# Interface swaps in an antibody Fv against a carrier domain-containing protein

The target was a carrier domain-containing protein from a Planctomycetota bacterium.

Target sequence: MVSVSQVALMIEEAIQAVPGSVDDSIRLGNLDGWDSMGLVIFIELVKEKAGAELSVHGLRACGSCADVQQLILAADSN

Starting Fv, numbered sequentially along each chain: VH: QVQLVQSGAELKKPGSSVKVSCKASGYTFTDGFMNWVKQAPGQGLEWIGRIDPEDDNTHYNQDFKDKATLTVDKSTNTAYMELSSLRSEDTAVYYCARNESLYFEDWGQGTLVTVSS VL: DIQMTQSPSTLSASVGDRVTITCKASENIYKFLSWYQQKPGKAPKLLIYGASNLQTGVPSRFSGSGSGTDFTLTISSLQPDDFATYYCGQLYGTPATFGQGTKVEVK

Predicted structure:
């Protein structure tokens, strides 16, 4: 089970941001690096860490870390 | 079928510039990144940079930041790399390569650029 | 920058030999490693992605393993078509980087 805080940490890693700069209440639309390549890296990190397969389309529709958490939970069907 | 077709070989003098093209077909051009890779004679592979055709966002290897300029023309599905202030060490085969995920799925055939005095 | 170190640089082998090439990343790249084959005068060709997944059309004698920093490409029984130079590469970090290459040549 992936927490909202764990989602924020994975986003931070995917965009290679300063540690602690992505908190779980941030609006993803305001986040530099949450773009094409950041989304690709995030998709692969989620697959590696959680086994869920996400899409760029689904992630672009997410406005918050909680939205991303719900997307991961819905995609968890290995 | 994805194809990346590059422009032909170039013979250039030191101090000049060259613009290499890479025409893409067989996929939606904005669904991935276009990358450029240098291979000097007898040497390995060196990443130059990538461009996102969606928004023209570019990232460069620091070693090529003042050497290479990457652009795209979405109307012709063509990526370009311009090399400026050519020197003999710029002599190499240059490849375009695309990625959608974290690997280079498809490569162009390569363009030999020869810089000679 | 994530440095990729391949070994050996050159490998002499005969048809039928089991060939092993290693690649070491200077920092954790999870399983985000790919292997490429290049023959003289040709572009590199993707063999393996995600450390262990064979690209479509790649013969099953090729396999990849590893995660984190240590990765291996194995050719279970070398064929004449396999004499080539092999590169590992990663796109996880920026800049993308490759190993220096391993030339597999006739013994």
């Amino acid at each position: 089970m992936v927490s909202v805080s764990q989602v924020a940490l994975m986003i931070e890693e995917a965009i290679q941001a300063v540690p602690g700069s992505v908190d779980d209440s941030i609006r993803l639309g305001n986040l530099d690096g949450w773009d094409s390549m950041g989304l690709v890296i995030f998709i692969e990190l989620v697959k590696e860490k959680a086994g869920a397969e996400l899409s760029v389309h689904g992630l672009r529709a997410c406005g918050s870390c909680a939205d991303v958490q719900q997307l991961i939970l819905a995609a968890d069907s290995n | 079928q994805v194809q990346l077709v590059q422009s032909g070989a170039e013979l250039k003098k030191p101090g000049s510039s060259v613009k290499v093209s890479c025409k893409a077909s067989g996929y939606t051009f904005t669904d991935g990144f276009m990358n450029w890779v240098k291979q000097a004679p007898g040497q390995g592979l060196e990443w130059i940079g990538r461009i996102d055709p969606e928004d023209d966002n570019t990232h460069y290897n620091q070693d090529f930041k003042d050497k290479a300029t990457l652009t795209v023309d979405k109307s012709t599905n063509t990526a370009y790399m311009e090399l400026s202030s050519l020197r003999s060490e710029d002599t190499a085969v240059y490849y375009c390569a695309r990625n959608e995920s974290l690997y280079f799925e498809d490569w162009g055939q390569g363009t030999l650029v020869t810089v000679s005095s | 920058d994530i440095q990729m170190t391949q070994s050996p640089s050159t490998l002499s082998a005969s048809v039928g030999d089991r060939v092993t090439i290693t690649c070491k990343a200077s920092e954790n790249i999870y399983k985000f490693l790919s292997w490429y084959q290049q023959k003289p005068g040709k572009a590199p060709k993707l063999l393996i992605y995600g450390a262990s997944n064979l690209q479509t059309g790649v013969p099953s004698r090729f396999s990849g393993s590893g995660s984190g920093t240590d990765f291996t490409l194995t050719i279970s029984s070398l064929q004449p078509d396999d004499f080539a130079t092999y590169y590992c590469g990663q796109l996880y970090g920026t800049p993308a980087t490759f190993g220096q290459g391993t030339k597999v040549e006739v013994k």

All structures and binding effects described here were predicted by computation, and none was measured.

## The target's Met37 and the antibody's aromatic contacts

The first variant, heavy-chain R50Y+E100W, ranked lower than the starting design, which remained the baseline. Heavy-chain Tyr50 lay against target Met37 as the arginine had, and Trp100, like the glutamate before it, only grazed target Val40. The new rings thus added no contact, while light-chain Tyr30 lost its packing against target Glu13 and light-chain Tyr92 its backbone hydrogen bond to target Gln16.

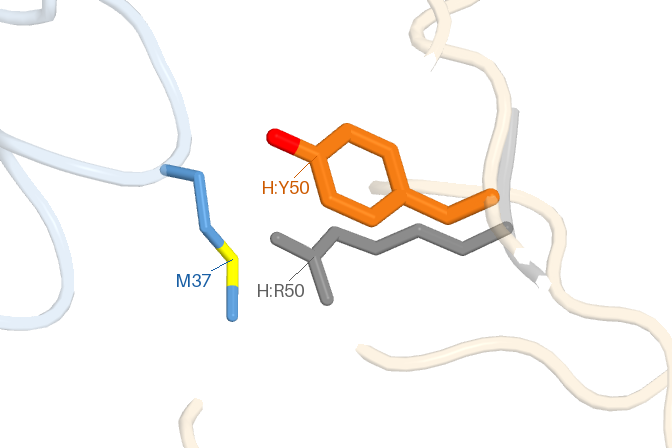
Heavy-chain R50Y beside target Met37, with the old side chain in gray, the new one in orange and the target in blue. The close-ups each come from a single predicted structure, whose polar contacts are dashed; some don't hold up in repeat predictions, and the text doesn't count them.

Light-chain Y30F+Y92T was predicted to weaken binding. Without its hydroxyl, Phe30 still rested against target Glu13 and Leu45, but no longer hydrogen-bonded to Glu13 or covered Glu48 and Lys49. Tyr92 had hydrogen-bonded to target Glu13 and Gln16 and leaned on Ile41, whereas the short Thr92 scarcely reached Gln16 or Ile41. Either swap could have accounted for the loss.

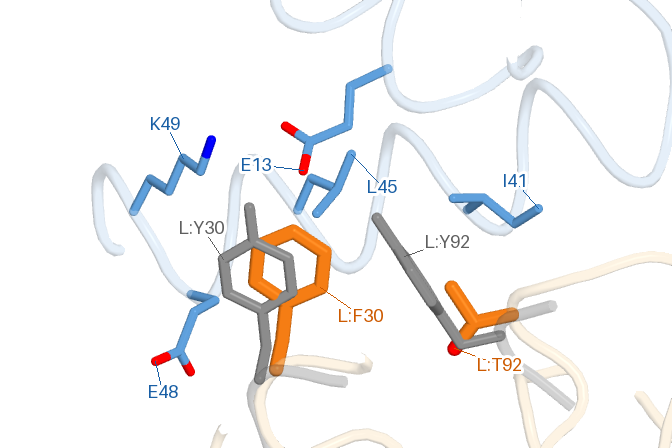
Light-chain Y30F+Y92T with target Glu13, Ile41, Leu45, Glu48 and Lys49.

Light-chain F32Y+Y92K gave a large predicted loss. In the baseline, light-chain Phe32 sat against target Glu44 and Leu45, and Tyr92 against target Ile41. The variant could not be placed reliably, so its contacts were unknown. A charged lysine may have been a poor substitute for a ring over that hydrophobic surface.

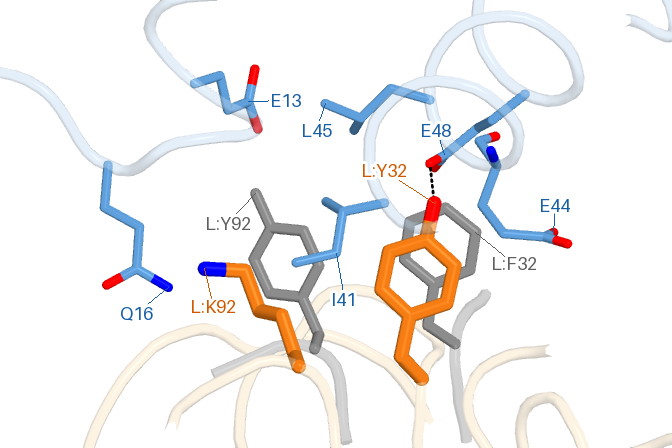
Light-chain F32Y+Y92K with target Glu13, Gln16, Ile41, Glu44, Leu45 and Glu48.

Heavy-chain F33Y+S101K was expected to reduce affinity. Tyr33 kept the packing against target Ser36 and Met37 and added a hydrogen bond to the Met37 backbone. However, the hydrogen bond from heavy-chain Ser101 to target Glu44 disappeared, and the new lysine came close to target Lys47. Repulsion between those positive charges plausibly contributed.

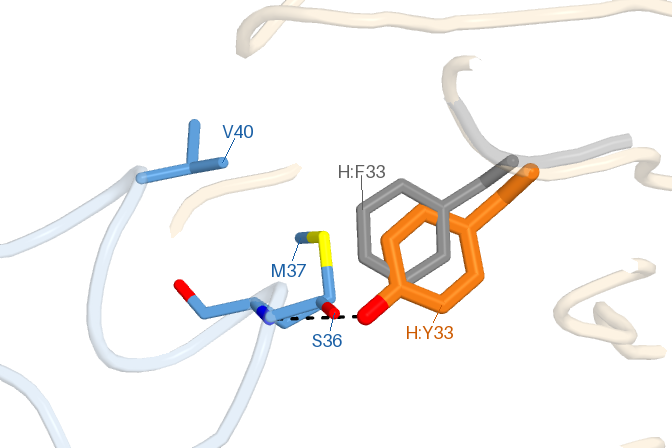
Heavy-chain F33Y with target Ser36, Met37 and Val40.

The next variant, light-chain F32Y+Y92F, was predicted to diminish binding. Tyr32 held on to target Glu44 but not Leu45, and Phe92 kept target Ile41 without the hydrogen bonds to Glu13 and Gln16. Light-chain Tyr30 also packed less extensively. A new salt bridge from heavy-chain Asp52 to target Arg60 apparently did not compensate.

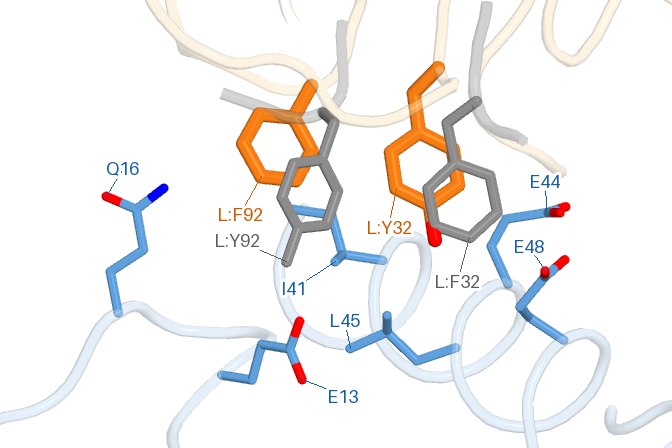
Light-chain F32Y+Y92F with target Glu13, Gln16, Ile41, Glu44, Leu45 and Glu48.

Heavy-chain F33Y+L102F ranked far lower, leaving the starting design as the baseline. Phe33 had covered target Ser36 and Met37, and Leu102 target Val40 and Glu44, but the variant yielded no dependable model of the complex. A rigid ring at position 102 may have crowded the target helix, although there were no contacts to confirm this.

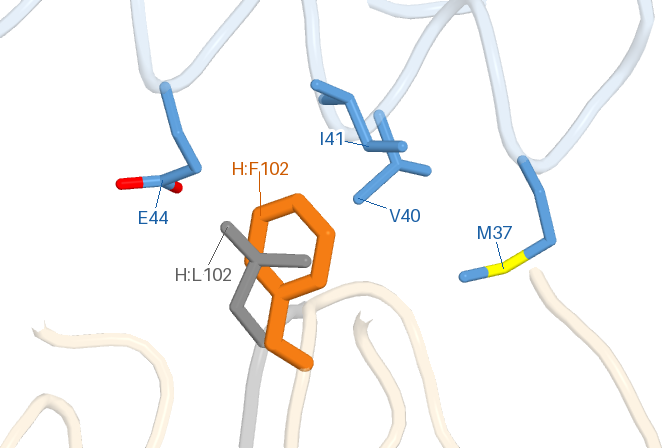
Heavy-chain L102F with target Met37, Val40, Ile41 and Glu44.

## CDR-L3 and the target loop around Asp35

Heavy-chain N57K with light-chain Y92F was predicted to strengthen binding, and this variant became the baseline. Asn57 had made no lasting contact, whereas the longer, positively charged Lys57 formed a salt bridge with target Asp35. Phe92 traded the tyrosine's hydrogen bonds for broader packing across target Glu13, Ile41 and Leu45. Light-chain Tyr30 also gained a hydrogen bond to target Lys49. Since Y92F had ranked lower alongside light-chain F32Y, the accompanying swap appeared to matter.

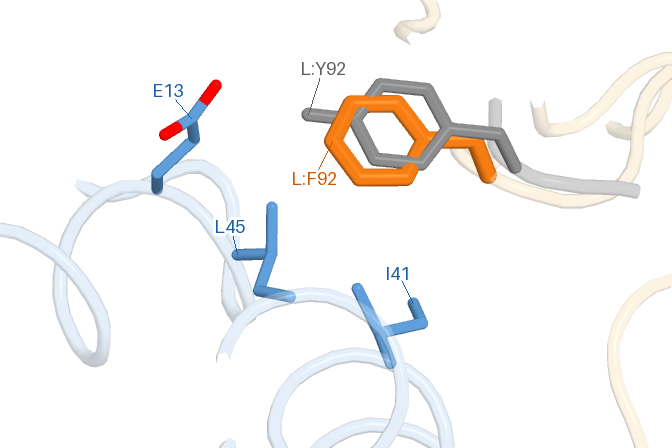
Light-chain Y92F with target Glu13, Ile41 and Leu45.

Heavy-chain F33L with light-chain T94R brought a predicted gain, and both swaps were carried forward. Leu33 let go of target Ser36 but stayed on Met37. Arg94 preserved the threonine's backbone hydrogen bond to target Gln16, lay along that residue and formed a salt bridge with target Asp35. Packing also appeared between heavy-chain Leu102 and target Val40, and between light-chain Leu91 and target Met37. The added charge, a closer hydrophobic fit or both could have been responsible.

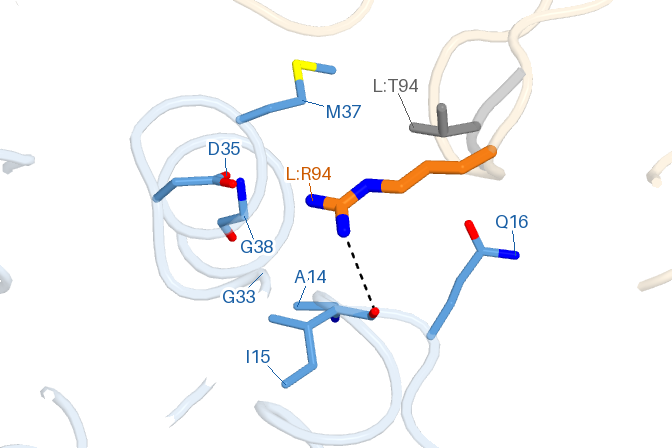
Light-chain T94R among target residues including Gln16, Asp35 and Met37.

Combining heavy-chain H59R with light-chain F92L was expected to reduce affinity relative to this new baseline. Arg59 remained at the fringe of target Asp35, much like the histidine, and formed no salt bridge. Leu92 merely brushed target Ile41, where the phenylalanine had spanned Glu13, Ile41 and Leu45. Losing the ring's broad surface seemed the likelier cause.

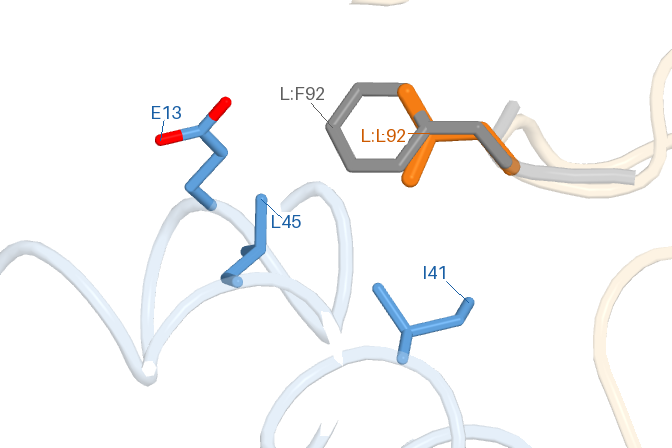
Light-chain F92L with target Glu13, Ile41 and Leu45.

Light-chain F92Y+R94L left predicted binding about the same and was not adopted. Tyr92 recovered the hydrogen bonds to target Glu13 and Gln16, but its packing narrowed to Ile41. Leu94 made only glancing contact with target Gln16 and could not pair with Asp35. Either the effects offset each other, or the arginine mattered less than its contacts suggested.

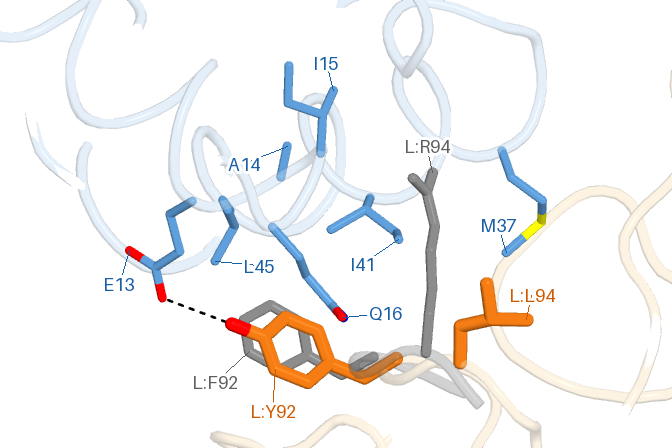
Light-chain F92Y+R94L among target residues including Glu13, Gln16, Ile41 and Leu45.

## CDR-H3 and the target helix around Glu44

Heavy-chain S101E+L102Y was predicted to diminish binding sharply. Glu101 replaced the serine's hydrogen bond to target Glu44 with a nearby negative charge, which was probably repulsive. Tyr102 lay only against target Glu44, whereas the baseline leucine also covered the hydrophobic Val40 and Ile41. Contacts fell away elsewhere too, including that between light-chain Phe92 and target Leu45.

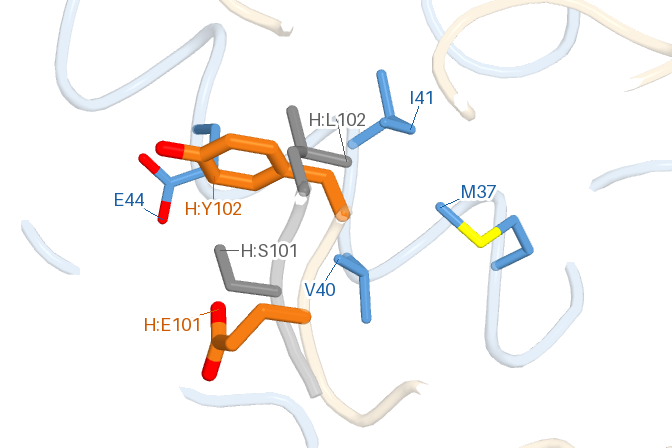
Heavy-chain S101E+L102Y with target Met37, Val40, Ile41 and Glu44.

With heavy-chain N99W+E100L, the result was a large predicted loss. Asn99 and Glu100 had only skimmed target Met37 and Val40, respectively, and no trustworthy arrangement emerged for their hydrophobic replacements. Contacts therefore could not explain the result, although the added bulk may have disturbed the shape of the loop.

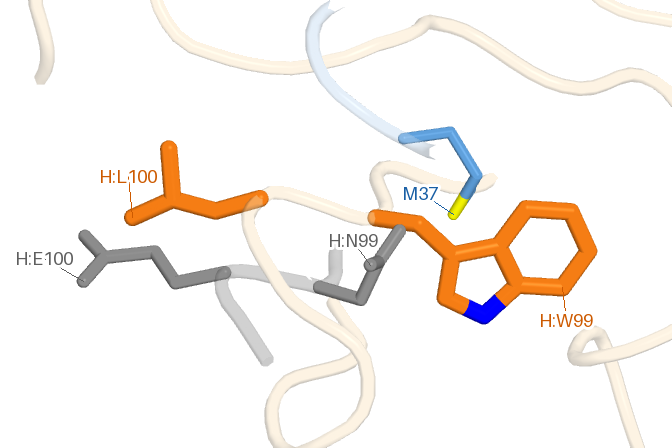
Heavy-chain N99W+E100L with target Met37.

Heavy-chain L102V with light-chain L91Y ranked about level with the baseline, which was retained. The smaller Val102 still reached target Val40, Ile41 and Glu44, and Tyr91 took over the leucine's contact with target Met37. Light-chain Arg94 exchanged its salt bridge to target Asp35 for hydrogen bonds to target Gln16 and the Ala14 backbone, plus packing against Ile41. The preserved hydrophobic coverage was consistent with the neutral result.

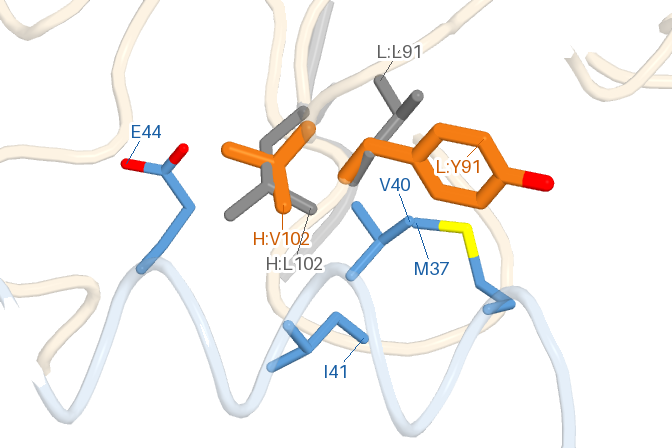
Heavy-chain L102V and light-chain L91Y with target Met37, Val40, Ile41 and Glu44.

Heavy-chain L102I with light-chain G93A was expected to enhance affinity, and both swaps entered the baseline. Ile102 met the same target residues as leucine, namely Val40, Ile41 and Glu44, while Ala93, like glycine, hardly reached target Gln16. Light-chain Arg94 even lost its packing against target Gln16 and its salt bridge to Asp35. The contacts did not explain the gain. Isoleucine may have fitted the helix more closely, or alanine may have stiffened its loop.

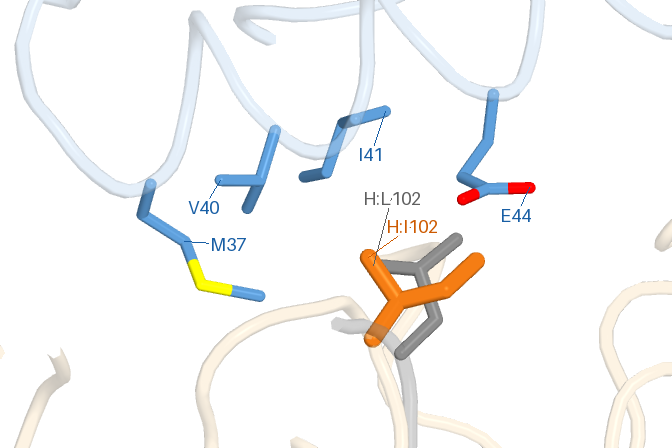
Heavy-chain L102I with target Met37, Val40, Ile41 and Glu44.

Heavy-chain S101E with light-chain R94L was predicted to weaken binding greatly, so the baseline stood. Glu101 again put a negative charge beside target Glu44 in place of a hydrogen bond, and heavy-chain Ile102 shifted from target Val40 to Met37. Leu94 kept the backbone hydrogen bond to target Gln16. Because R94L had earlier appeared in a neutral variant and S101E in a large predicted loss, the glutamate was the likelier cause, though it was never tried alone.

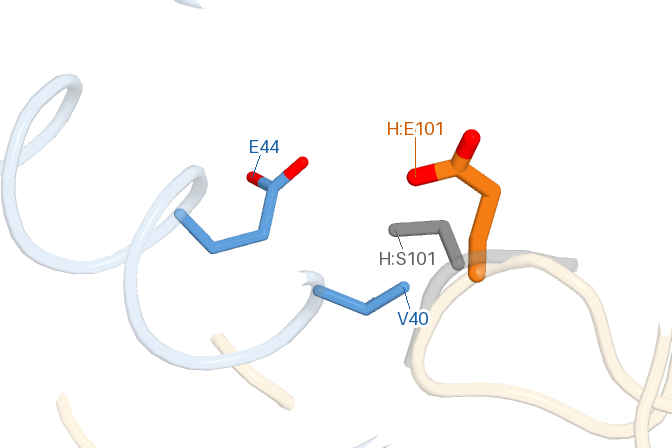
Heavy-chain S101E with target Val40 and Glu44.

## The whole interface

The best design combined heavy-chain F33L+N57K+L102I with light-chain Y92F+G93A+T94R. It ranked far higher than the starting design, and its interface was predicted with confidence.

Final Fv: VH: QVQLVQSGAELKKPGSSVKVSCKASGYTFTDGLMNWVKQAPGQGLEWIGRIDPEDDKTHYNQDFKDKATLTVDKSTNTAYMELSSLRSEDTAVYYCARNESIYFEDWGQGTLVTVSS VL: DIQMTQSPSTLSASVGDRVTITCKASENIYKFLSWYQQKPGKAPKLLIYGASNLQTGVPSRFSGSGSGTDFTLTISSLQPDDFATYYCGQLFARPATFGQGTKVEVK

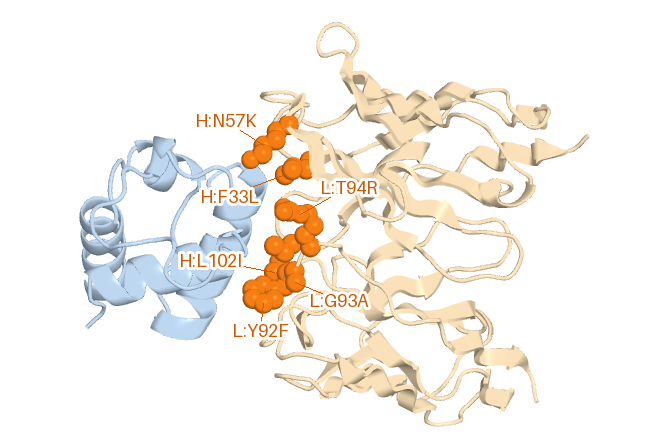
The final complex, with the target in pale blue, the antibody in pale orange and the side chains that differ from the start as orange spheres.

Because swaps always came in pairs, preferences at single positions remained inferences. The predictions favored aromatic light-chain side chains over the target's helical surface: Tyr30 hydrogen-bonding to target Glu13 and Lys49, Phe32 against target Glu44, Leu45 and Glu48, and phenylalanine or tyrosine at position 92 over target Ile41. Heavy-chain position 102 suited a branched aliphatic residue against target Val40, Ile41 and Glu44, next to a small, neutral Ser101 that hydrogen-bonded to target Glu44. Heavy-chain Leu33 and Arg50 and light-chain Leu91 gathered around target Met37, while heavy-chain Asp52 hydrogen-bonded to target Ser36.

The predictions also favored a positive charge facing the target's acidic loop, where heavy-chain Lys57 ended up forming salt bridges with target Asp32 and Asp35. Charge seemed less necessary at light-chain position 94, which retained only a backbone hydrogen bond to target Gln16.

In the heavy chain, the predictions argued against a charge of either sign at 101, rings at 102, tyrosine at 33 and bulky hydrophobic residues at 99 and 100. In the light chain, they argued against removing the hydroxyl at 30, adding one at 32 or giving up the ring at 92.